The binder covered a mixed surface on a transposase IS200-like domain-containing protein from Cytophagales: a helix rich in lysine and arginine, strands bearing aromatic and acidic side chains, and loops with exposed backbone.

Target sequence: MKIEYARNLPHLQYVGATFFVTFCLKGSLPAAVVQQLIAERDRAIKVLKEKNTEGFSEEVYKEQKRYFARIERTLDSGQYGHDWLKEPAVAEIVSKRLRDADGTGYELLAYCIMPNHVHLVVDSAIQLDTLQPEEEVSSANYRQLYQTLKVIKGGSAFEANKLLWRTGPFWQPESYDHYVRDPDELKRIINYTLQNPVKAGLVNDWQDWPYTYLSERV

The starting design was a helical minibinder of 66 residues: DDDDDEEEIFGKDSSNSKFLSEKERIRLYKALRSLGYSRSQQRRTVMRVMELGLEVDDDFLAALAR

This is the structural model for those sequences.
Amino acid sequence: MKIEYARNLPHLQYVGATFFVTFCLKGSLPAAVVQQLIAERDRAIKVLKEKNTEGFSEEVYKEQKRYFARIERTLDSGQYGHDWLKEPAVAEIVSKRLRDADGTGYELLAYCIMPNHVHLVVDSAIQLDTLQPEEEVSSANYRQLYQTLKVIKGGSAFEANKLLWRTGPFWQPESYDHYVRDPDELKRIINYTLQNPVKAGLVNDWQDWPYTYLSERV
Amino acid sequence: DDDDDEEEIFGKDSSNSKFLSEKERIRLYKALRSLGYSRSQQRRTVMRVMELGLEVDDDFLAALAR
């Protein structure tokens, strides 16, 4: 899904892209809220498809950004679900997994672990370093973002559940991603990510939040 | 209300931005790497090309190599 859209949407080119990713604890996004947001997004995209005008791909991209922002608002409200990531040992499990993936599936630019969700900024261009000039991208030589996230989420869920004496889902199954195309947008997204715990009132300076990360190479 | 949230996270959209095809993006990254650009320089350059709506064709890549 992350590299290709569903069949009835235009393809966006994601290979080697920079992504802003959010994923959250099970229960953080009530099904009714998500269903309403999806229906609104799908309705807007259907109207754009019926117009079939120049700029359709750009208008779809903008609608997907609106959808992403509405998901973010729901998560930032903190009204729903669990806050297991507030426990330092749980947050450290997740933090270690995010950093351990750096250099293989992505280059890690920034992250923040909040009590119920994770913001992650990654650059997947590192995987293009070994491609020959005319070599095509395939599953043999490129790992899609969703595959990397599946490993991170699965491994951290297993370890976190052991620590918490739990079974069953730890993460909401969906991850939300946004393809970052603009350097000013990237700068704003990184700042948003770092400032999350300050905006939530957890610390006065983002550098005091132990579960914030900013790469020296940003 | 929704526009305020989007703008807080992403800022305002650029009217000139365009997508690069998979082939264009790969060619551009490889060209920048061969010229000795760091990963962050590569990332910023590719994003700038998209922001400015530039065409990544043989002439562009040849000009870049100078």

All structures and binding outcomes described here were computed, not measured. Each variant was made from, and compared with, the template, meaning the best design up to that point.

## Variant 1: K18I/S21A/M50I

K18I/S21A/M50I reduced predicted binding. In binder helix 3, M50 had rested against target Y179 and R181, which isoleucine only grazed, and binder F19 lost target Y61. The two mutated loop residues had made little contact, so poorer packing at position 50 is a plausible cause, though it was not isolated.

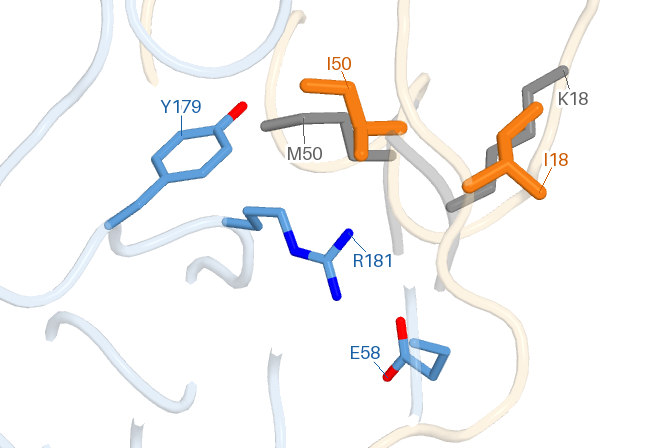
Binder K18I and M50I near target E58, Y179 and R181, with old side chains gray, new ones orange and target residues blue. These views use one predicted model apiece and draw its polar contacts as dashes; the text follows the consensus of the predictions, so the two can differ.

## Variant 2: S17A/R25E

With S17A/R25E, predicted binding was essentially unchanged, and the template stayed. R25, in binder helix 2, had hydrogen-bonded to target Y179 and the V15 backbone. Glutamate kept neither bond, while binder position 17 remained peripheral. The contacts do not explain why this loss was tolerated.

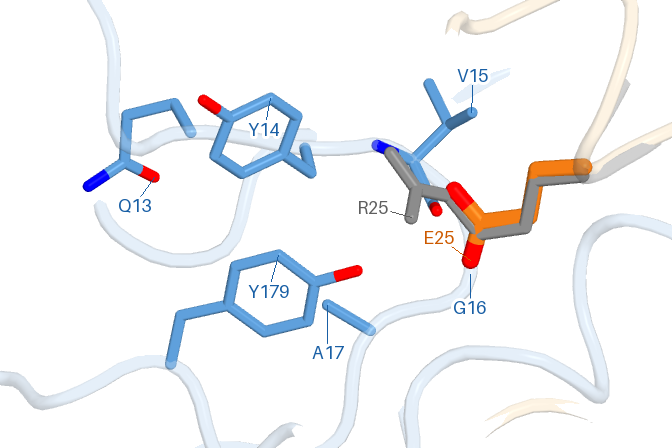
Binder R25E beside target V15, G16 and Y179.

## Variant 3: F10V/S40Q/R43S

F10V/S40Q/R43S came out far behind in the prediction, and the binder could not be placed reliably. In the template, binder F10 lay among target K65, F68, H178 and I189, binder R43 formed salt bridges with target E107 and D123, and S40 was marginal. Shrinking both large residues probably removed anchors.

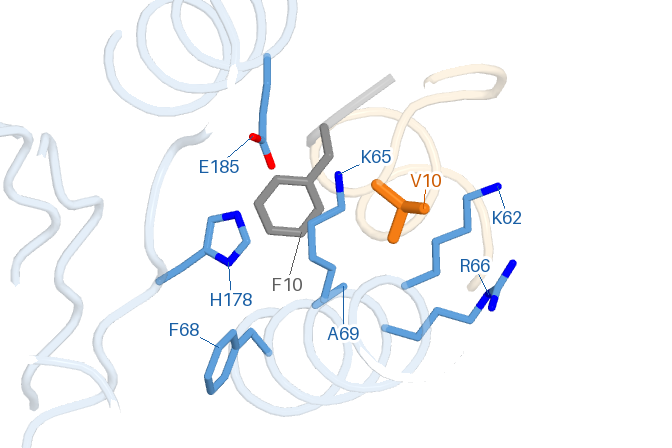
Binder F10V among target K65, F68, H178 and E185.

## Variant 4: G11L/K30R

G11L/K30R was computed to be unfavorable. The new loop leucine reached target K65 and R66, while arginine in helix 2 still bonded to target backbone but gave up lysine's packing against L131. Binder D2 and E8 also lost their salt bridges, which may have outweighed the added contact.

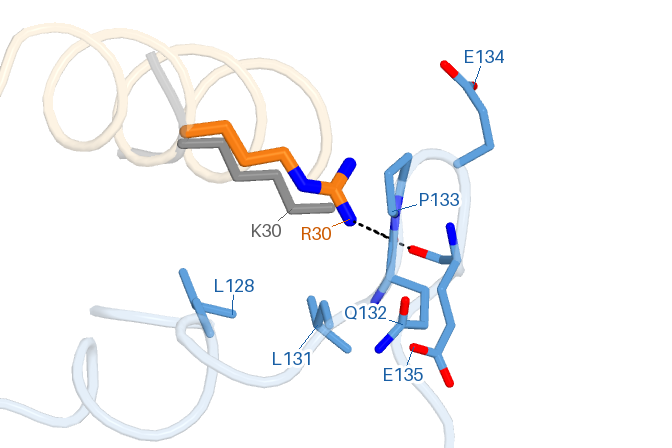
Binder K30R along the target loop from L131 to E135.

## Variant 5: K18D/S40F/R48L

Predicted binding was greatly reduced by K18D/S40F/R48L. All three positions had been on the fringe of the interface, and L48 actually gained packing against target P183. Binder F19 lost target S57 and Y61, and binder R25 its hydrogen bond to Y179, suggesting indirect damage, although the size of the drop is unexplained.

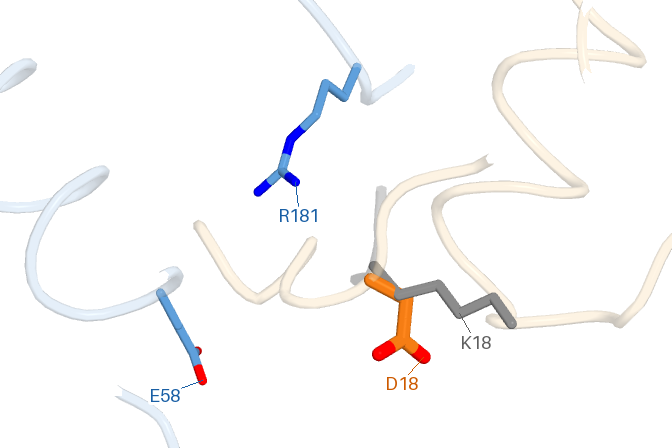
Binder K18D near target E58 and R181.

## Variant 6: R43A

R43A came out behind in the prediction. From helix 3, the arginine had paired with target E107 and D123, leaned on L109 and hydrogen-bonded to the R217 backbone. Alanine did none of this. The single mutation supports the inference that this acidic patch favors a long, positive side chain.

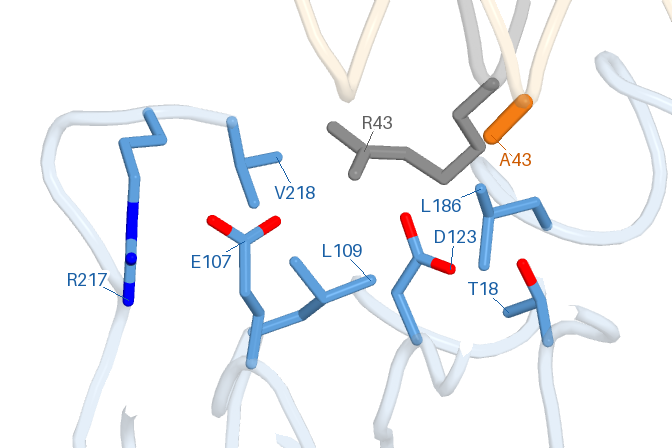
Binder R43A facing target E107, L109, D123 and R217.

## Variant 7: E22D

E22D improved predicted binding and entered the template. In helix 2, glutamate had contacted target V15, whereas aspartate touched Q13 as well. Binder K30 lost a hydrogen bond to the target Q132 backbone. With charge conserved, the gain may reflect a better local fit against the target loop.

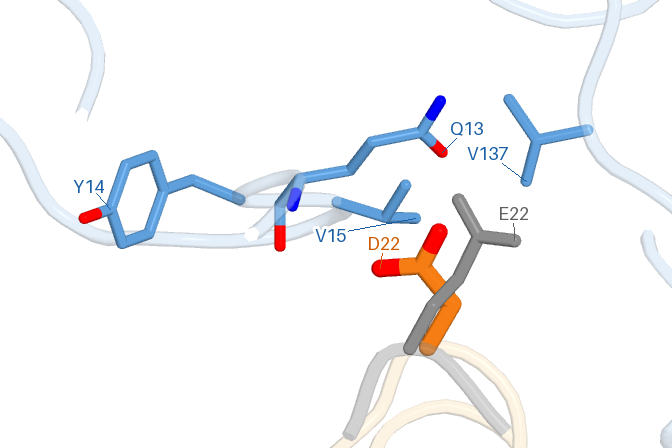
Binder E22D beside target Q13, Y14 and V15.

## Variant 8: D22Q

D22Q left predicted binding about the same, so aspartate stayed. Glutamine lost target Q13 but kept V15, reached V137 and hydrogen-bonded to the E135 backbone. These contacts apparently compensated, so neither a negative charge nor a short side chain seemed essential here.

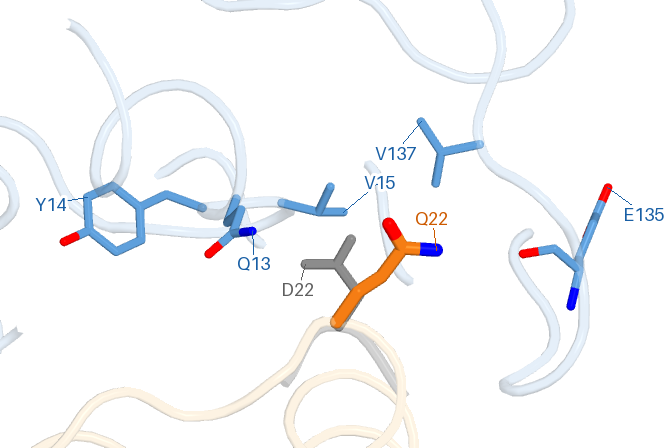
Binder D22Q with target Q13, V15, E135 and V137.

## Variant 9: S14P/I26V/S40M

S14P/I26V/S40M was computed to be favorable, and all three mutations were carried forward. Proline met target D182, where serine had lacked a stable partner, and may have stiffened the binder loop. In helix 2, valine added target V15 and L128 to isoleucine's contact with V137. Binder M40 only brushed the target. The credit cannot be assigned to any one mutation.

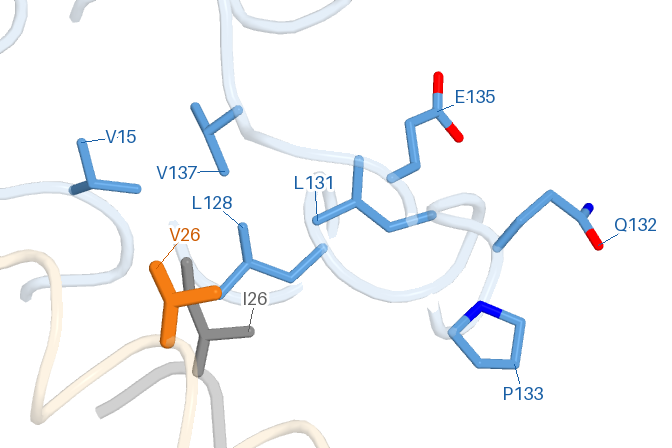
Binder I26V among target V15, L128 and V137.

## Variant 10: D2N/K30H/R43F

D2N/K30H/R43F was computed to be strongly unfavorable. Asparagine abandoned the salt bridges to target R70 and R73, histidine lost the hydrogen bonds to the P133 and E135 backbone, and phenylalanine could not pair with E107 or D123. Bulk seemed no substitute for charge at binder position 43, though any of these losses could have contributed.

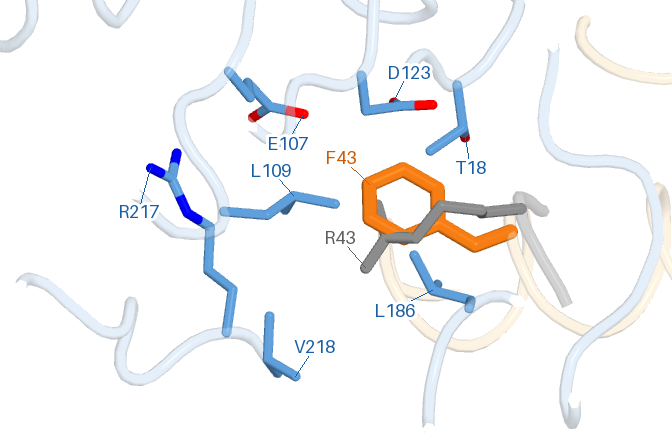
Binder R43F facing target E107, L109 and D123.

## Variant 11: D13R

The charge reversal D13R reduced predicted binding. The loop aspartate had formed a salt bridge with target K65, despite lying near E185. Arginine lost that bridge and sat close to target K62, probably exchanging attraction for repulsion along the basic helix.

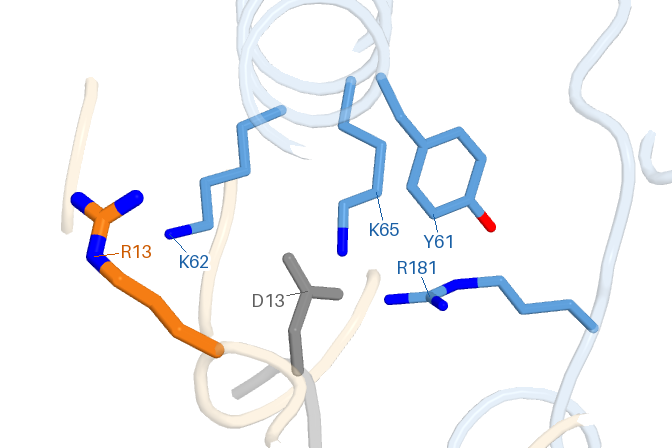
Binder D13R near target K62 and K65.

## Variant 12: D5E/F19P

D5E/F19P came out roughly level in the prediction and was not kept. In helix 1, position 5 switched its salt bridge from target R73 to K199 and gained A69, but approached the acidic D76. In the loop, proline retained target R181 while losing phenylalanine's contacts with S57, Y61 and Y179. Either the ring mattered little or the changes offset each other.

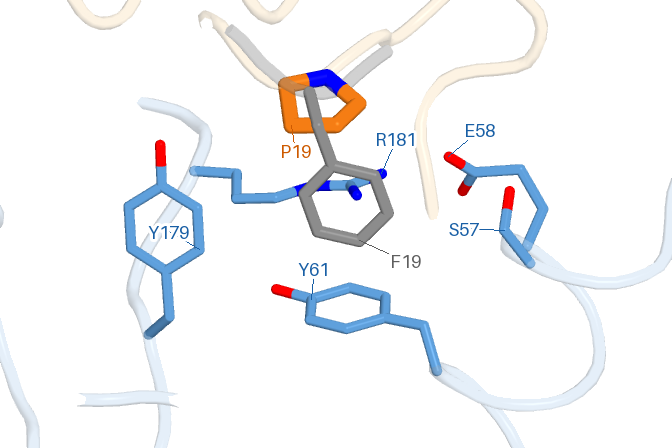
Binder F19P with target S57, Y61, Y179 and R181.

## Variant 13: R39Q

R39Q was computed to be unfavorable. This helix 3 arginine had bridged target E107 and D129 and lain against I126, whereas the shorter, neutral glutamine only skimmed them. New contacts from binder helix 1 apparently did not make up for the lost charge pairing.

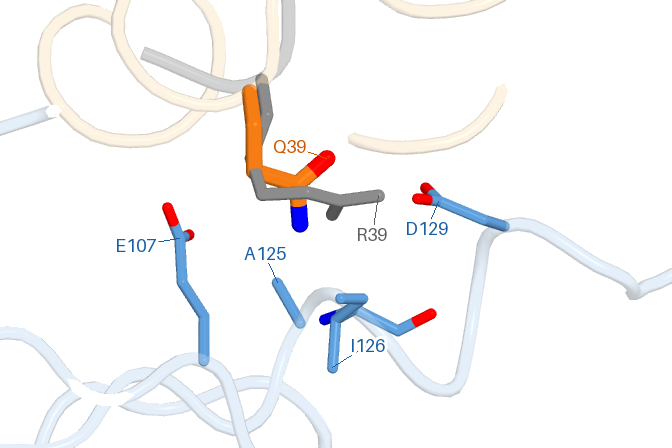
Binder R39Q near target E107, I126 and D129.

## Variant 14: E6V/M47L

E6V/M47L came out ahead in the prediction and became the template. In helix 1, valine kept glutamate's contact with target K65 and added R66. In helix 3, leucine lost methionine's contact with target T18 but still covered V180 through P183 and L186. The backbone of binder E7 and E8 gained hydrogen bonds to target R188. Helix 1 may have seated better, but neither mutation was tested alone.

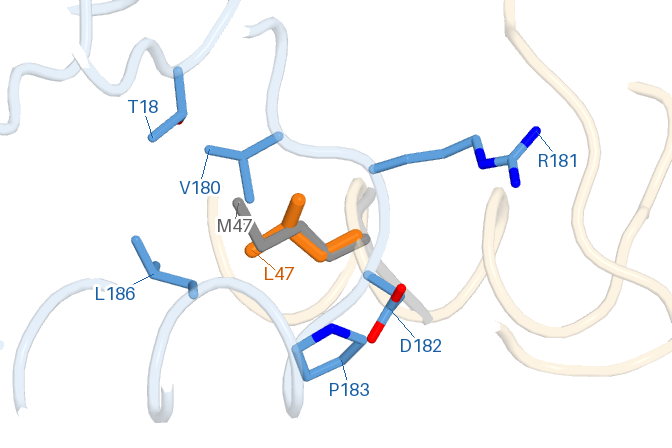
Binder M47L against target T18, V180, P183 and L186.

## Variant 15: R44Q

Predicted binding was effectively unchanged by R44Q, which was not adopted. Both side chains made only glancing contact around target P183. Unlike its helix 3 neighbors R39 and R43, this arginine had no salt bridge to the target to lose, which likely explains the tolerance.

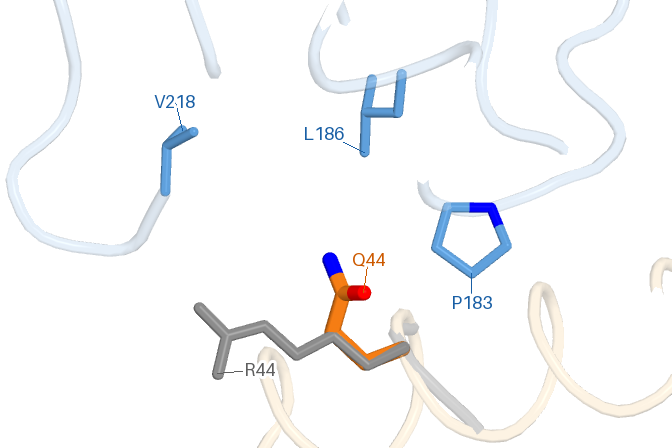
Binder R44Q near target P183, L186 and V218.

## Variant 16: D3Y/L20F/D22L

D3Y/L20F/D22L fell far behind in the prediction. Tyrosine replaced a salt bridge to target R66 with simple packing, and binder position 20 stayed marginal. In this template, binder D22 hydrogen-bonded to the backbone of target Y14 and V15, which a leucine side chain cannot do. The lost polar interactions are a likely, but unseparated, cause.

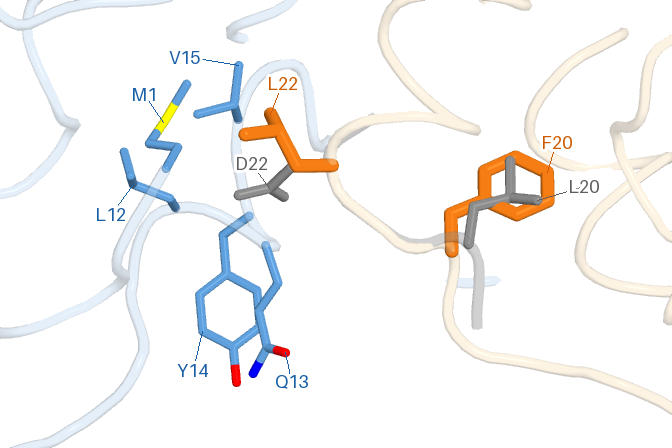
Binder D22L and L20F beside target L12, Q13, Y14 and V15.

## The resulting design

The best design combined E6V/S14P/E22D/I26V/S40M/M47L. It came out far ahead of the start in the prediction, with a confidently modelled interface.

Final sequence: DDDDDVEEIFGKDPSNSKFLSDKERVRLYKALRSLGYSRMQQRRTVLRVMELGLEVDDDFLAALAR

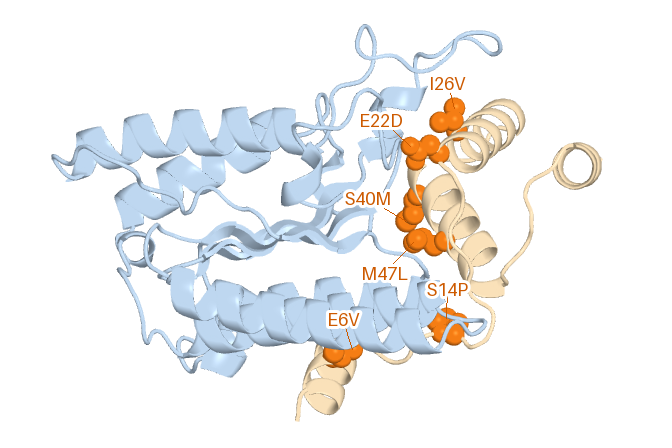
The final complex, with the target pale blue, the binder pale orange and side chains that differ from the start as orange spheres.

## What the target wants from a binder

The predictions most clearly favored arginine at binder positions 39 and 43, facing target E107, D123 and D129, and aspartate over arginine at 13, facing target K65. Single mutations supported each preference. Binder position 22 did well with aspartate or glutamine beside the target's V15 loop.

Evidence from combined mutations was less direct. It favored an aromatic F10, methionine at 50, lysine at 30 and acidic residues at 2 and 3 of the binder, together with nonpolar V6, P14, V26 and L47. Binder positions 19, 25 and 44 tolerated the changes tried.

The predictions argued against removing charges that pair with the target, adding positive charge beside its basic helix, and trading polar contacts for hydrophobic bulk.